Scientist: The target is GldH, a gliding motility lipoprotein from Bacteroidota, possibly just one domain of it.

Its sequence: MTITTNRKKEIKRNVANSINQKKMKNKIGIITLIFTSILLFSCDRNKVYEEYITIEDNMWKSDNIVKFEFEIEDTSSLHNVYINIRHASLYQFNNLWMFVTSSAPNGTKNIDTVECVLVDNENRWIGDGLGDICDVQIPWKTNVRFNHQGIYRVQFEQAMRIEELPGIMDLGLRVEKASSK

The starting 67-residue minibinder: MDYRYFFELIEAVREYVRREKGNLPDEELREAALEFMLRYLADNGLGSNAERLESVIRWQIEQLIKE

A model of the two together, with the target as the first chain:
């Protein structure tokens, strides 16, 4: 009976395929564990919040209020707050003026006028990047405590007195725990 | 590109636009100025992000044409 011989060959092929699938699952599992471990070790341990908002058409209009919201639970640690700017190397100014409005959970509001200096004393872009795009991180508040638990809101408003400001690509806010001494 | 080289680029494009403004219709001038600016960027090792920055590049050319 040829059926028995063909069935033995089919069974051997199916067993080999099952072993190969198990080996592939084990390799994928090990690779996934390694990637997960790398991500955990690569985690920004002091980060509380970091978000970026893309500016439409790389044109920051004077009526475009850029808004961020984050929650604070830790009122005892010192924190640093940064304004992140991604701009084109074709950006025509050496600075970026903005109004930064902050709101605490208790309703307290503050408005700061912030000059983000983008160029050093040698007229070179301060930010990181090669070619046409620069990323810069501007300290806004350093070594400060958040005195209230809850939701904080921060808004950026362009203060360059230009209705449409070309070359601002993304704006971000970063909150991190300050490094202990 | 250093910030000071930005002004050299813009002045070169401005001079090109001023020379050609009476010689080309505005639509042809926009495309010719774009080609000039892109070539200038490429000659200086820049322009790899030209697609992402097309709106900024075209805005700049439009401002120079309006001068």
């Amino acid at each position: 009976m040829t059926i028995t011989t063909n069935r033995k060959k089919e069974i051997k092929r199916n067993v080999a395929n099952s072993i190969n699938q198990k080996k592939m699952k084990n390799k994928i599992g090990i690779i996934t564990l390694i990637f997960t471990s790398i991500l955990l070790f690569s985690c920004d341990r002091n980060k509380v919040y970091e978000e970026y908002i893309t500016i439409e058409d790389n044109m920051w209009k004077s009526d475009n209020i850029v808004k961020f919201e984050f929650e604070i639970e830790d009122t005892s640690s010192l924190h640093n707050v940064y304004i992140n700017i991604r701009h084109a190397s074709l950006y025509q100014f050496n600075n970026l003026w903005m109004f930064v409005t902050s709101s605490a959970p208790n309703g307290t509001k503050n408005i700061d006028t912030v000059e983000c200096v983008l160029v050093d004393n040698e007229n070179r872009w301060i930010g990181d990047g090669l070619g046409d795009i620069c990323d810069v991180q501007i300290p806004w508040k350093t070594n400060v405590r958040f005195n209230h638990q809850g939701i904080y809101r921060v808004q950026f408003e362009q203060a360059m007195r230009i209705e449409e400001l070309p070359g601002i690509m993304d704006l971000g806010l970063r909150v991190e725990k300050a490094s202990s001494k | 590109m250093d910030y000071r080289y930005f002004f050299e680029l813009i002045e070169a494009v401005r001079e090109y636009v001023r020379r050609e403004k009476g010689n080309l219709p505005d639509e042809e001038l926009r495309e010719a100025a774009l080609e000039f600016m892109l070539r200038y960027l490429a000659d200086n090792g820049l322009g790899s992000n030209a697609e992402r920055l097309e709106s900024v590049i075209r805005w700049q050319i439009e401002q120079l044409i309006k001068e």

Where does it sit?

Colleague: Mostly against target loops, around Leu90 and Gln92, Trp125, Asp132 and Asn58, with Ala88, Pro166 and Met169 on adjoining strands. All structures and binding effects here are computed from modelled interfaces, not measured.

Scientist: Does F6V+Q60I in the binder reduce binding?

Colleague: No, predicted binding increases, and this design becomes the parent. In the first helix, Phe6 lies against the target's Leu90 and Gln92, while the smaller Val6 only grazes that loop. In the fourth, Ile60 brushes Leu90 as well as Gln92. Backbone hydrogen bonds from the binder's Gly47 and Ser48 to Asp132 disappear, so the contacts don't explain the gain.

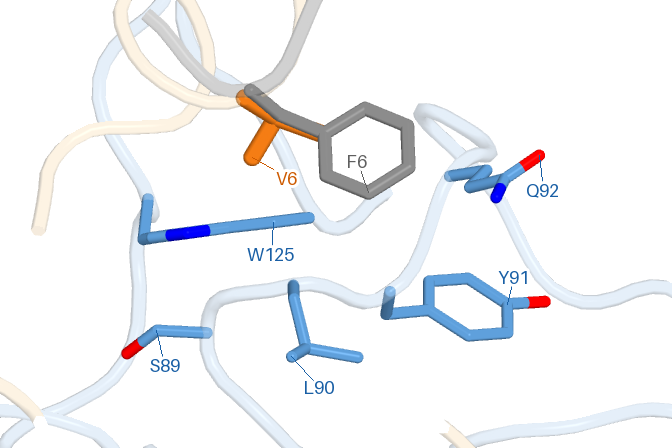
F6V beside the target's Leu90, Gln92 and Trp125, with the old side chain gray, the new one orange and target residues blue. Here and below, any dashes link polar atoms that lie close in one sampled model; the discussion ignores those that don't recur across predictions.

Scientist: Can you tell me whether L53V+V56I improves affinity?

Colleague: No, predicted affinity drops sharply, so the parent stays. Leu53, in a binder loop, rests on the target's Ala88 and Met169, which the shorter valine hardly reaches. Ile56 loses the target's Pro166, and the binder's Asn49 loses its backbone bond to Asp132. Thinner hydrophobic packing may be the cause.

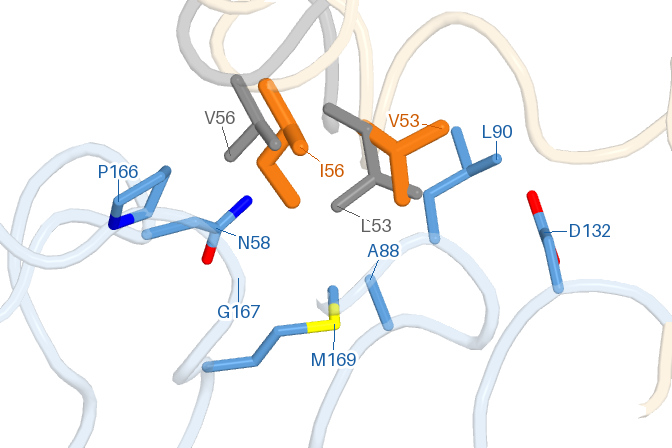
L53V+V56I near the target's Ala88, Pro166 and Met169.

Scientist: Is binding gained or reduced with V6W+V56Y?

Colleague: Greatly reduced, by prediction, and neither mutation is kept. The parent's Val6 sits by the target's Leu90 loop, and Val56 against Asn58, Pro166 and Gly167. The rings may be too bulky there, but no reliable placement emerges to show it.

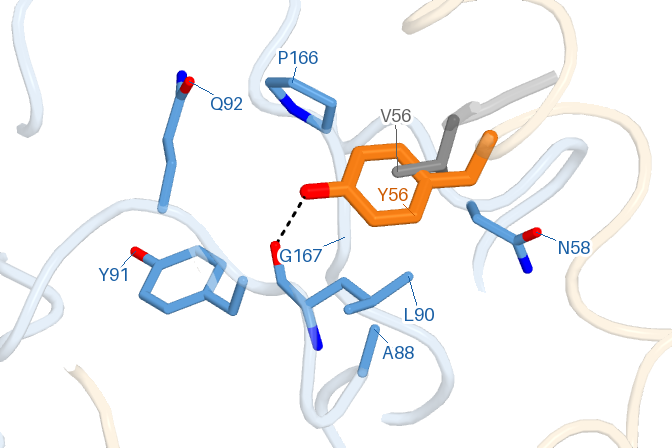
V56Y with the target's Asn58, Pro166 and Gly167.

Scientist: Does M1V+N49R reduce binding?

Colleague: Yes, predicted binding falls, and the parent stands. Met1 contacts the target's Ser89 and Leu90 and hydrogen-bonds through its backbone to Trp125 and Gly131; valine retains only Ser89. In the third helix, Arg49 forms a salt bridge with Asp132 but gives up asparagine's hydrogen bonds and its contact with Ile133. The charge pairing apparently cannot offset those losses.

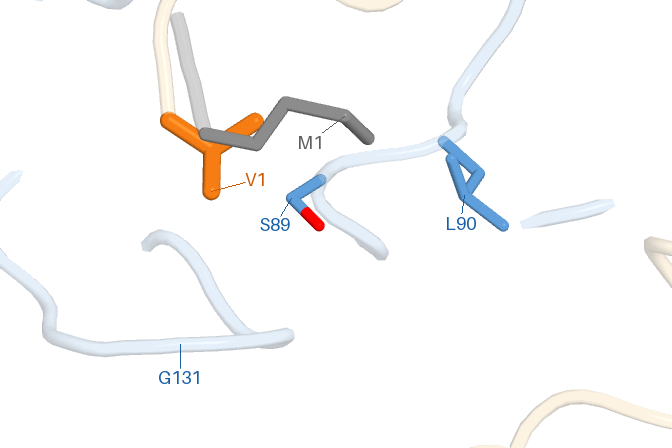
M1V beside the target's Ser89, Leu90 and Gly131.

Scientist: Does L9I+I10R improve affinity?

Colleague: Yes, predicted affinity improves, making this the new parent. Position 9 skims the target's Leu90 either way. Ile10 scarcely meets Gln92, whereas Arg10 hydrogen-bonds to it. A long donor suits a glutamine amide, so that bond is a plausible contributor, though the mutations come together.

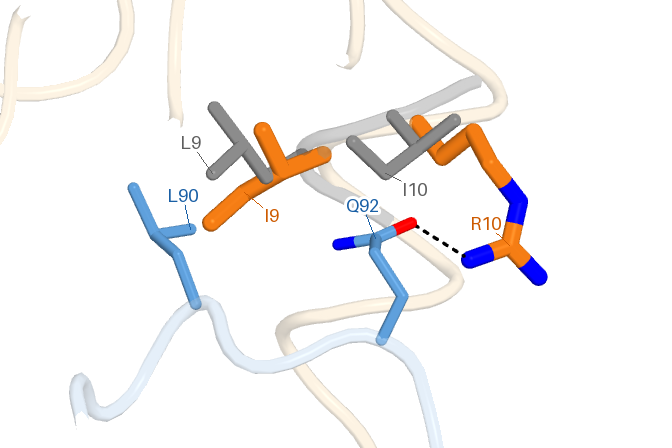
L9I+I10R beside the target's Leu90 and Gln92.

Scientist: Is binding gained or reduced with L46I+I60F?

Colleague: Heavily reduced in the prediction, so both are dropped. Position 46 stays on the fringe near the target's Asp132. Ile60 nestles against Gln92, but phenylalanine finds no lasting partner, perhaps because its rigid ring fits poorly. The binder's Met1 also lets go of Leu90 and Gly131.

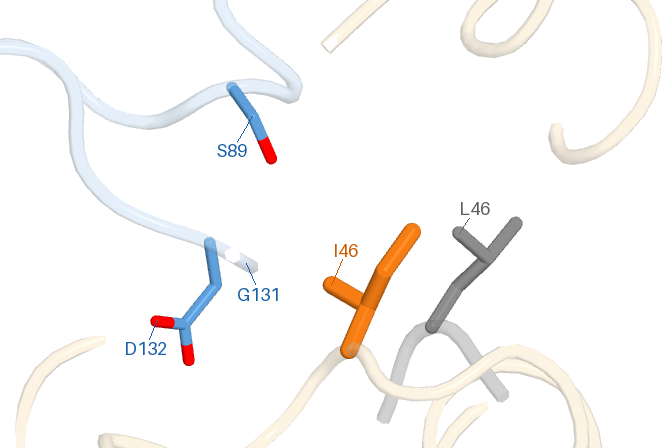
L46I near the target's Ser89, Gly131 and Asp132.

Scientist: Does L38K+L53F reduce binding?

Colleague: No, it is predicted to increase it, and both mutations carry forward. Position 38, in the second helix, makes no consistent target contact before or after. Phe53 keeps leucine's contacts with the target's Ala88, Asp132 and Met169 and adds Asn58. The ring probably covers this patch more fully, although Lys38 could contribute indirectly.

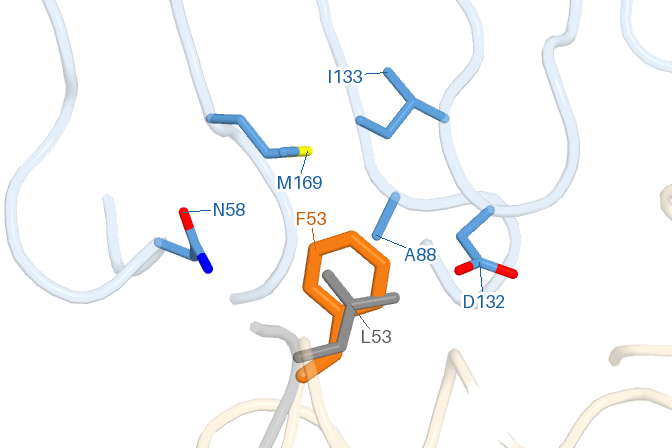
L53F among the target's Asn58, Ala88, Asp132 and Met169.

Scientist: Would M37F+N49E improve affinity?

Colleague: No, predicted affinity drops steeply, and the parent is retained. Met37 has no regular target partner, while Asn49 hydrogen-bonds to the target's Ser89 and Asp132. Glutamate would bring negative charge beside that aspartate, and Phe37 might disturb the binder's own packing. Both are inferences, since the model cannot settle on a bound arrangement.

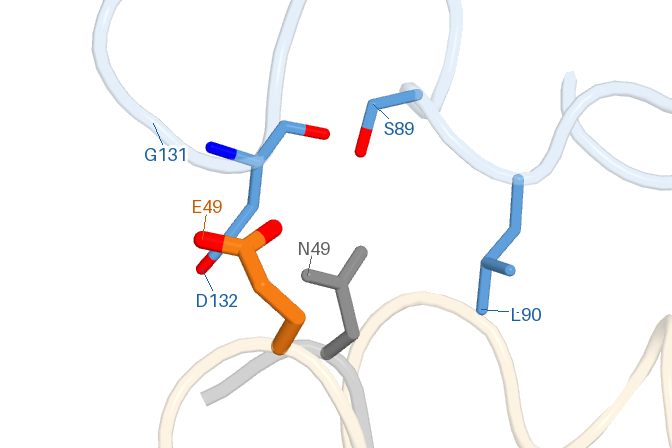
N49E overlaid on the parent's pose, near the target's Ser89, Leu90 and Asp132.

Scientist: Is binding gained or reduced with F7Q+S48K?

Colleague: Neither; predicted binding is about the same, so the parent stays. Position 7 holds no lasting target contact in either form. Lys48 loses serine's hydrogen bond to the target's Asp132, and Asn49 loses its bond there too, but the binder's Arg52 gains a salt bridge to it. The exchange may roughly balance.

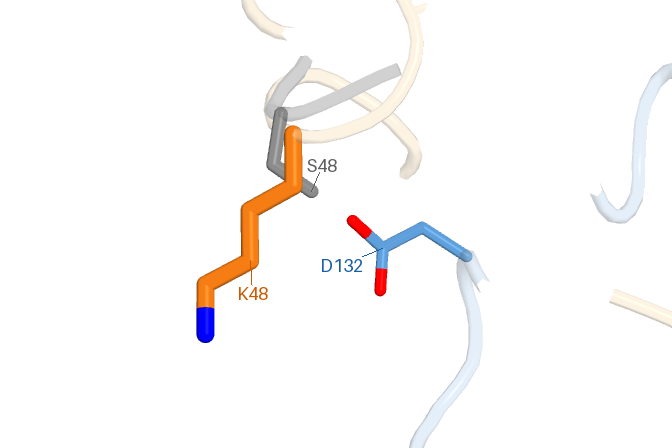
S48K beside the target's Asp132.

Scientist: Does S48T+F53T reduce binding?

Colleague: Yes, modelled binding weakens, and neither is kept. Thr48 lacks serine's hydrogen bond to the target's Asp132. The small, polar Thr53 still meets Asp132 but leaves Asn58, Ala88 and Met169. Since the previous design tolerates losing serine's bond, I suspect the missing ring matters more.

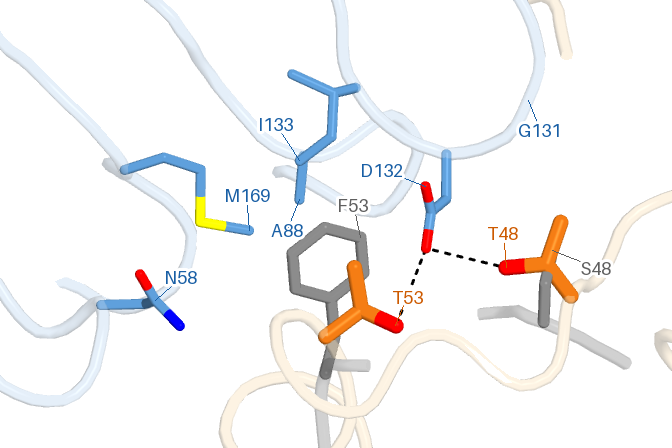
S48T+F53T near the target's Asn58, Ala88, Asp132 and Met169.

Scientist: Can you say whether R10I+S48A improves affinity?

Colleague: No, predicted affinity drops, leaving the parent in place. Ile10 touches the target's Gln92 but cannot hydrogen-bond through its side chain, and Ala48 likewise cannot bond to Asp132. The binder's Val6 also slips off Gln92. This fits a useful role for Arg10 without isolating it.

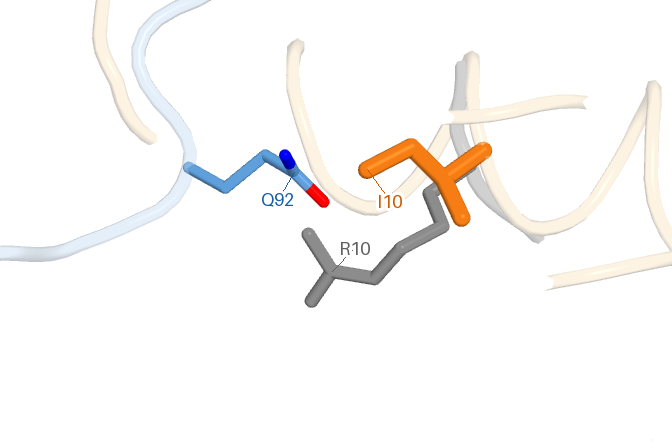
R10I beside the target's Gln92.

Scientist: Is binding gained or reduced with V6T+S55T?

Colleague: Reduced, according to the prediction, so the parent holds. Thr6 trades valine's contact with the target's Gln92 for Leu90 and a hydrogen bond to the Ser89 backbone. In the fourth helix, Thr55 preserves serine's bond to the Asp57 backbone but loses Met59. The new bond may not repay the lost packing and the cost of stripping water from a hydroxyl.

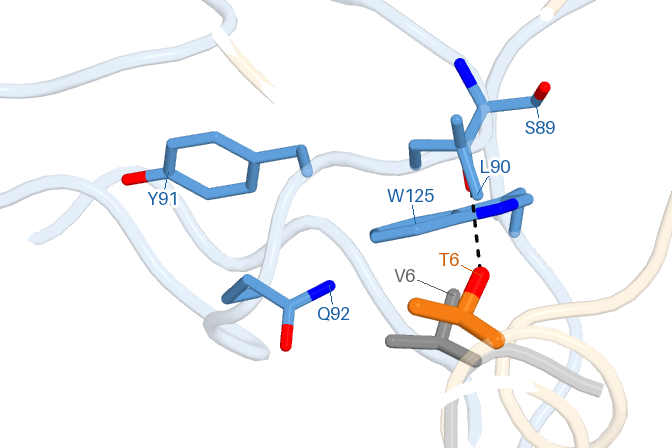
V6T near the target's Ser89, Leu90 and Gln92.

Scientist: Does R10L+I60L reduce binding?

Colleague: Yes, predicted binding falls a long way, and both are discarded. Arg10 and Ile60 each engage the target's Gln92 in the parent. Leucine cannot supply arginine's hydrogen bond, and it branches differently from isoleucine. The modelled placement is too uncertain to show what contacts survive.

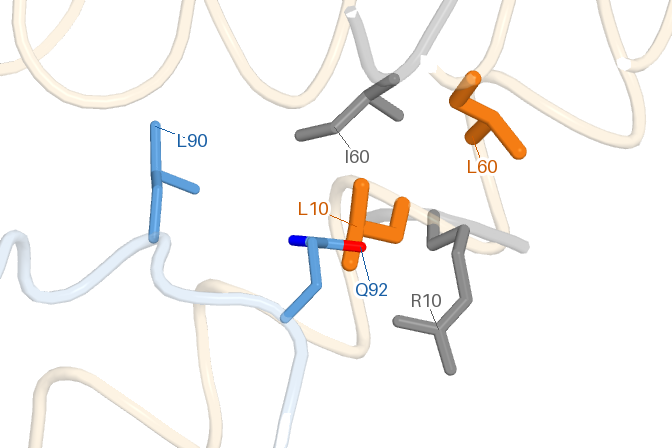
R10L+I60L overlaid on the parent's pose, by the target's Leu90 and Gln92.

Scientist: Does V6Y+I60Q improve affinity?

Colleague: No, predicted affinity drops markedly, so the parent remains. Tyr6 leaves the target's Gln92 and hydrogen-bonds to the backbone of Leu90 and Tyr91, while Gln60 only brushes Gln92. The binder shifts, pulling its Met1 from Ser89 and Leu90 and its Tyr3 from Asn94. Accommodating the ring may cost more than its bonds return.

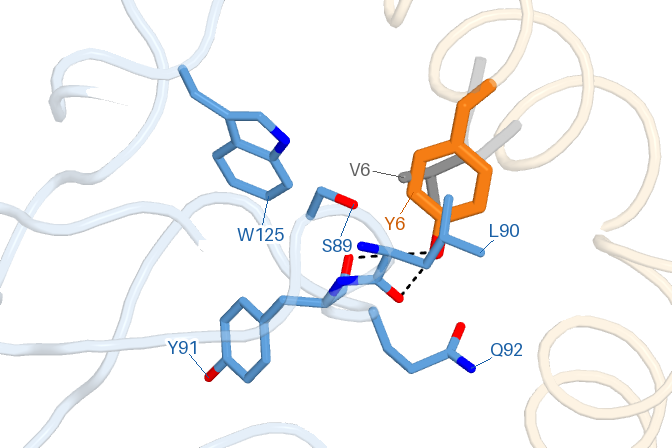
V6Y beside the target's Leu90, Tyr91 and Gln92.

Scientist: Is binding gained or reduced with S55V+I60Y?

Colleague: Much reduced, as predicted, and neither is kept. Val55 still meets the target's Met59 but has no hydroxyl for the Asp57 backbone. Tyr60 makes only glancing contact with Gln92, and the binder's Arg10 stops hydrogen-bonding to it. Either loss could matter.

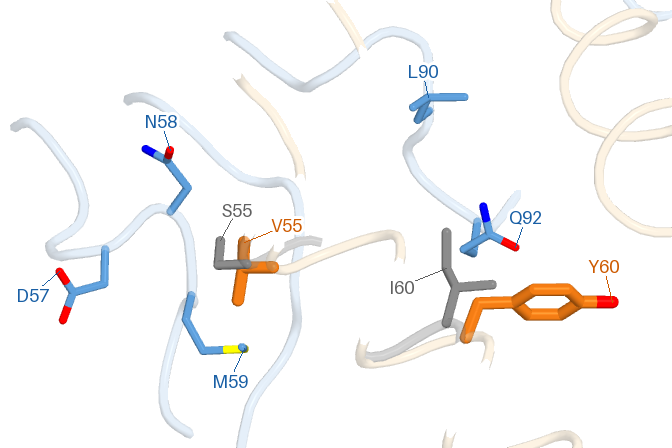
S55V+I60Y near the target's Asp57, Met59 and Gln92.

Scientist: Which design is best overall?

Colleague: The one carrying F6V+L9I+I10R+L38K+L53F+Q60I. It is predicted to bind far better than the start, with a confidently modelled interface.

Its sequence: MDYRYVFEIREAVREYVRREKGNLPDEELREAALEFMKRYLADNGLGSNAERFESVIRWIIEQLIKE

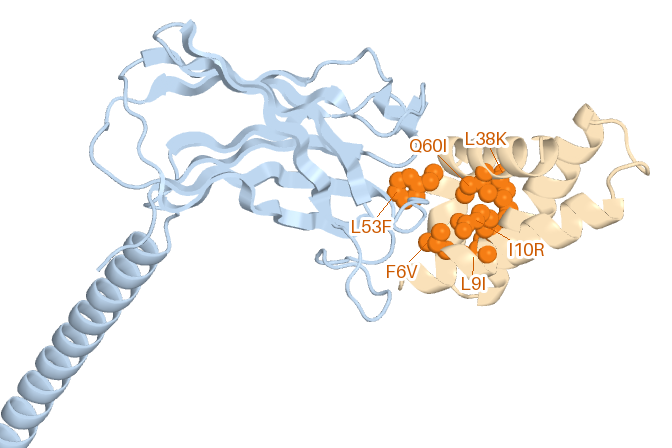
The final complex, with the target pale blue, the binder pale orange and side chains that differ from the start as orange spheres.

Scientist: What does this target want from a binder?

Colleague: The predictions favor surrounding the target's Gln92 with compact hydrophobic side chains, Val6 and Ile60, and a long donor, Arg10. They favor a large hydrophobic residue such as Phe53 over Ala88 and Met169, a neutral amide at 49 for Ser89 and Asp132, and a small hydroxyl at 55 for the Asp57 backbone. The binder's Ser48 also bonds to Asp132 but looks more replaceable.

The best design retains Met1 and Tyr3 by the target's Trp125, Val56 and Ile57 against Leu90, and Trp59 against Gln92 and Pro166, though positions 3, 57 and 59 are never varied.

The predictions discourage aromatic rings at binder positions 6, 56 and 60, small side chains at 53, charge at 49, and removing Arg10's donor. Every design changes a pair of residues, so these single-position preferences remain inferences.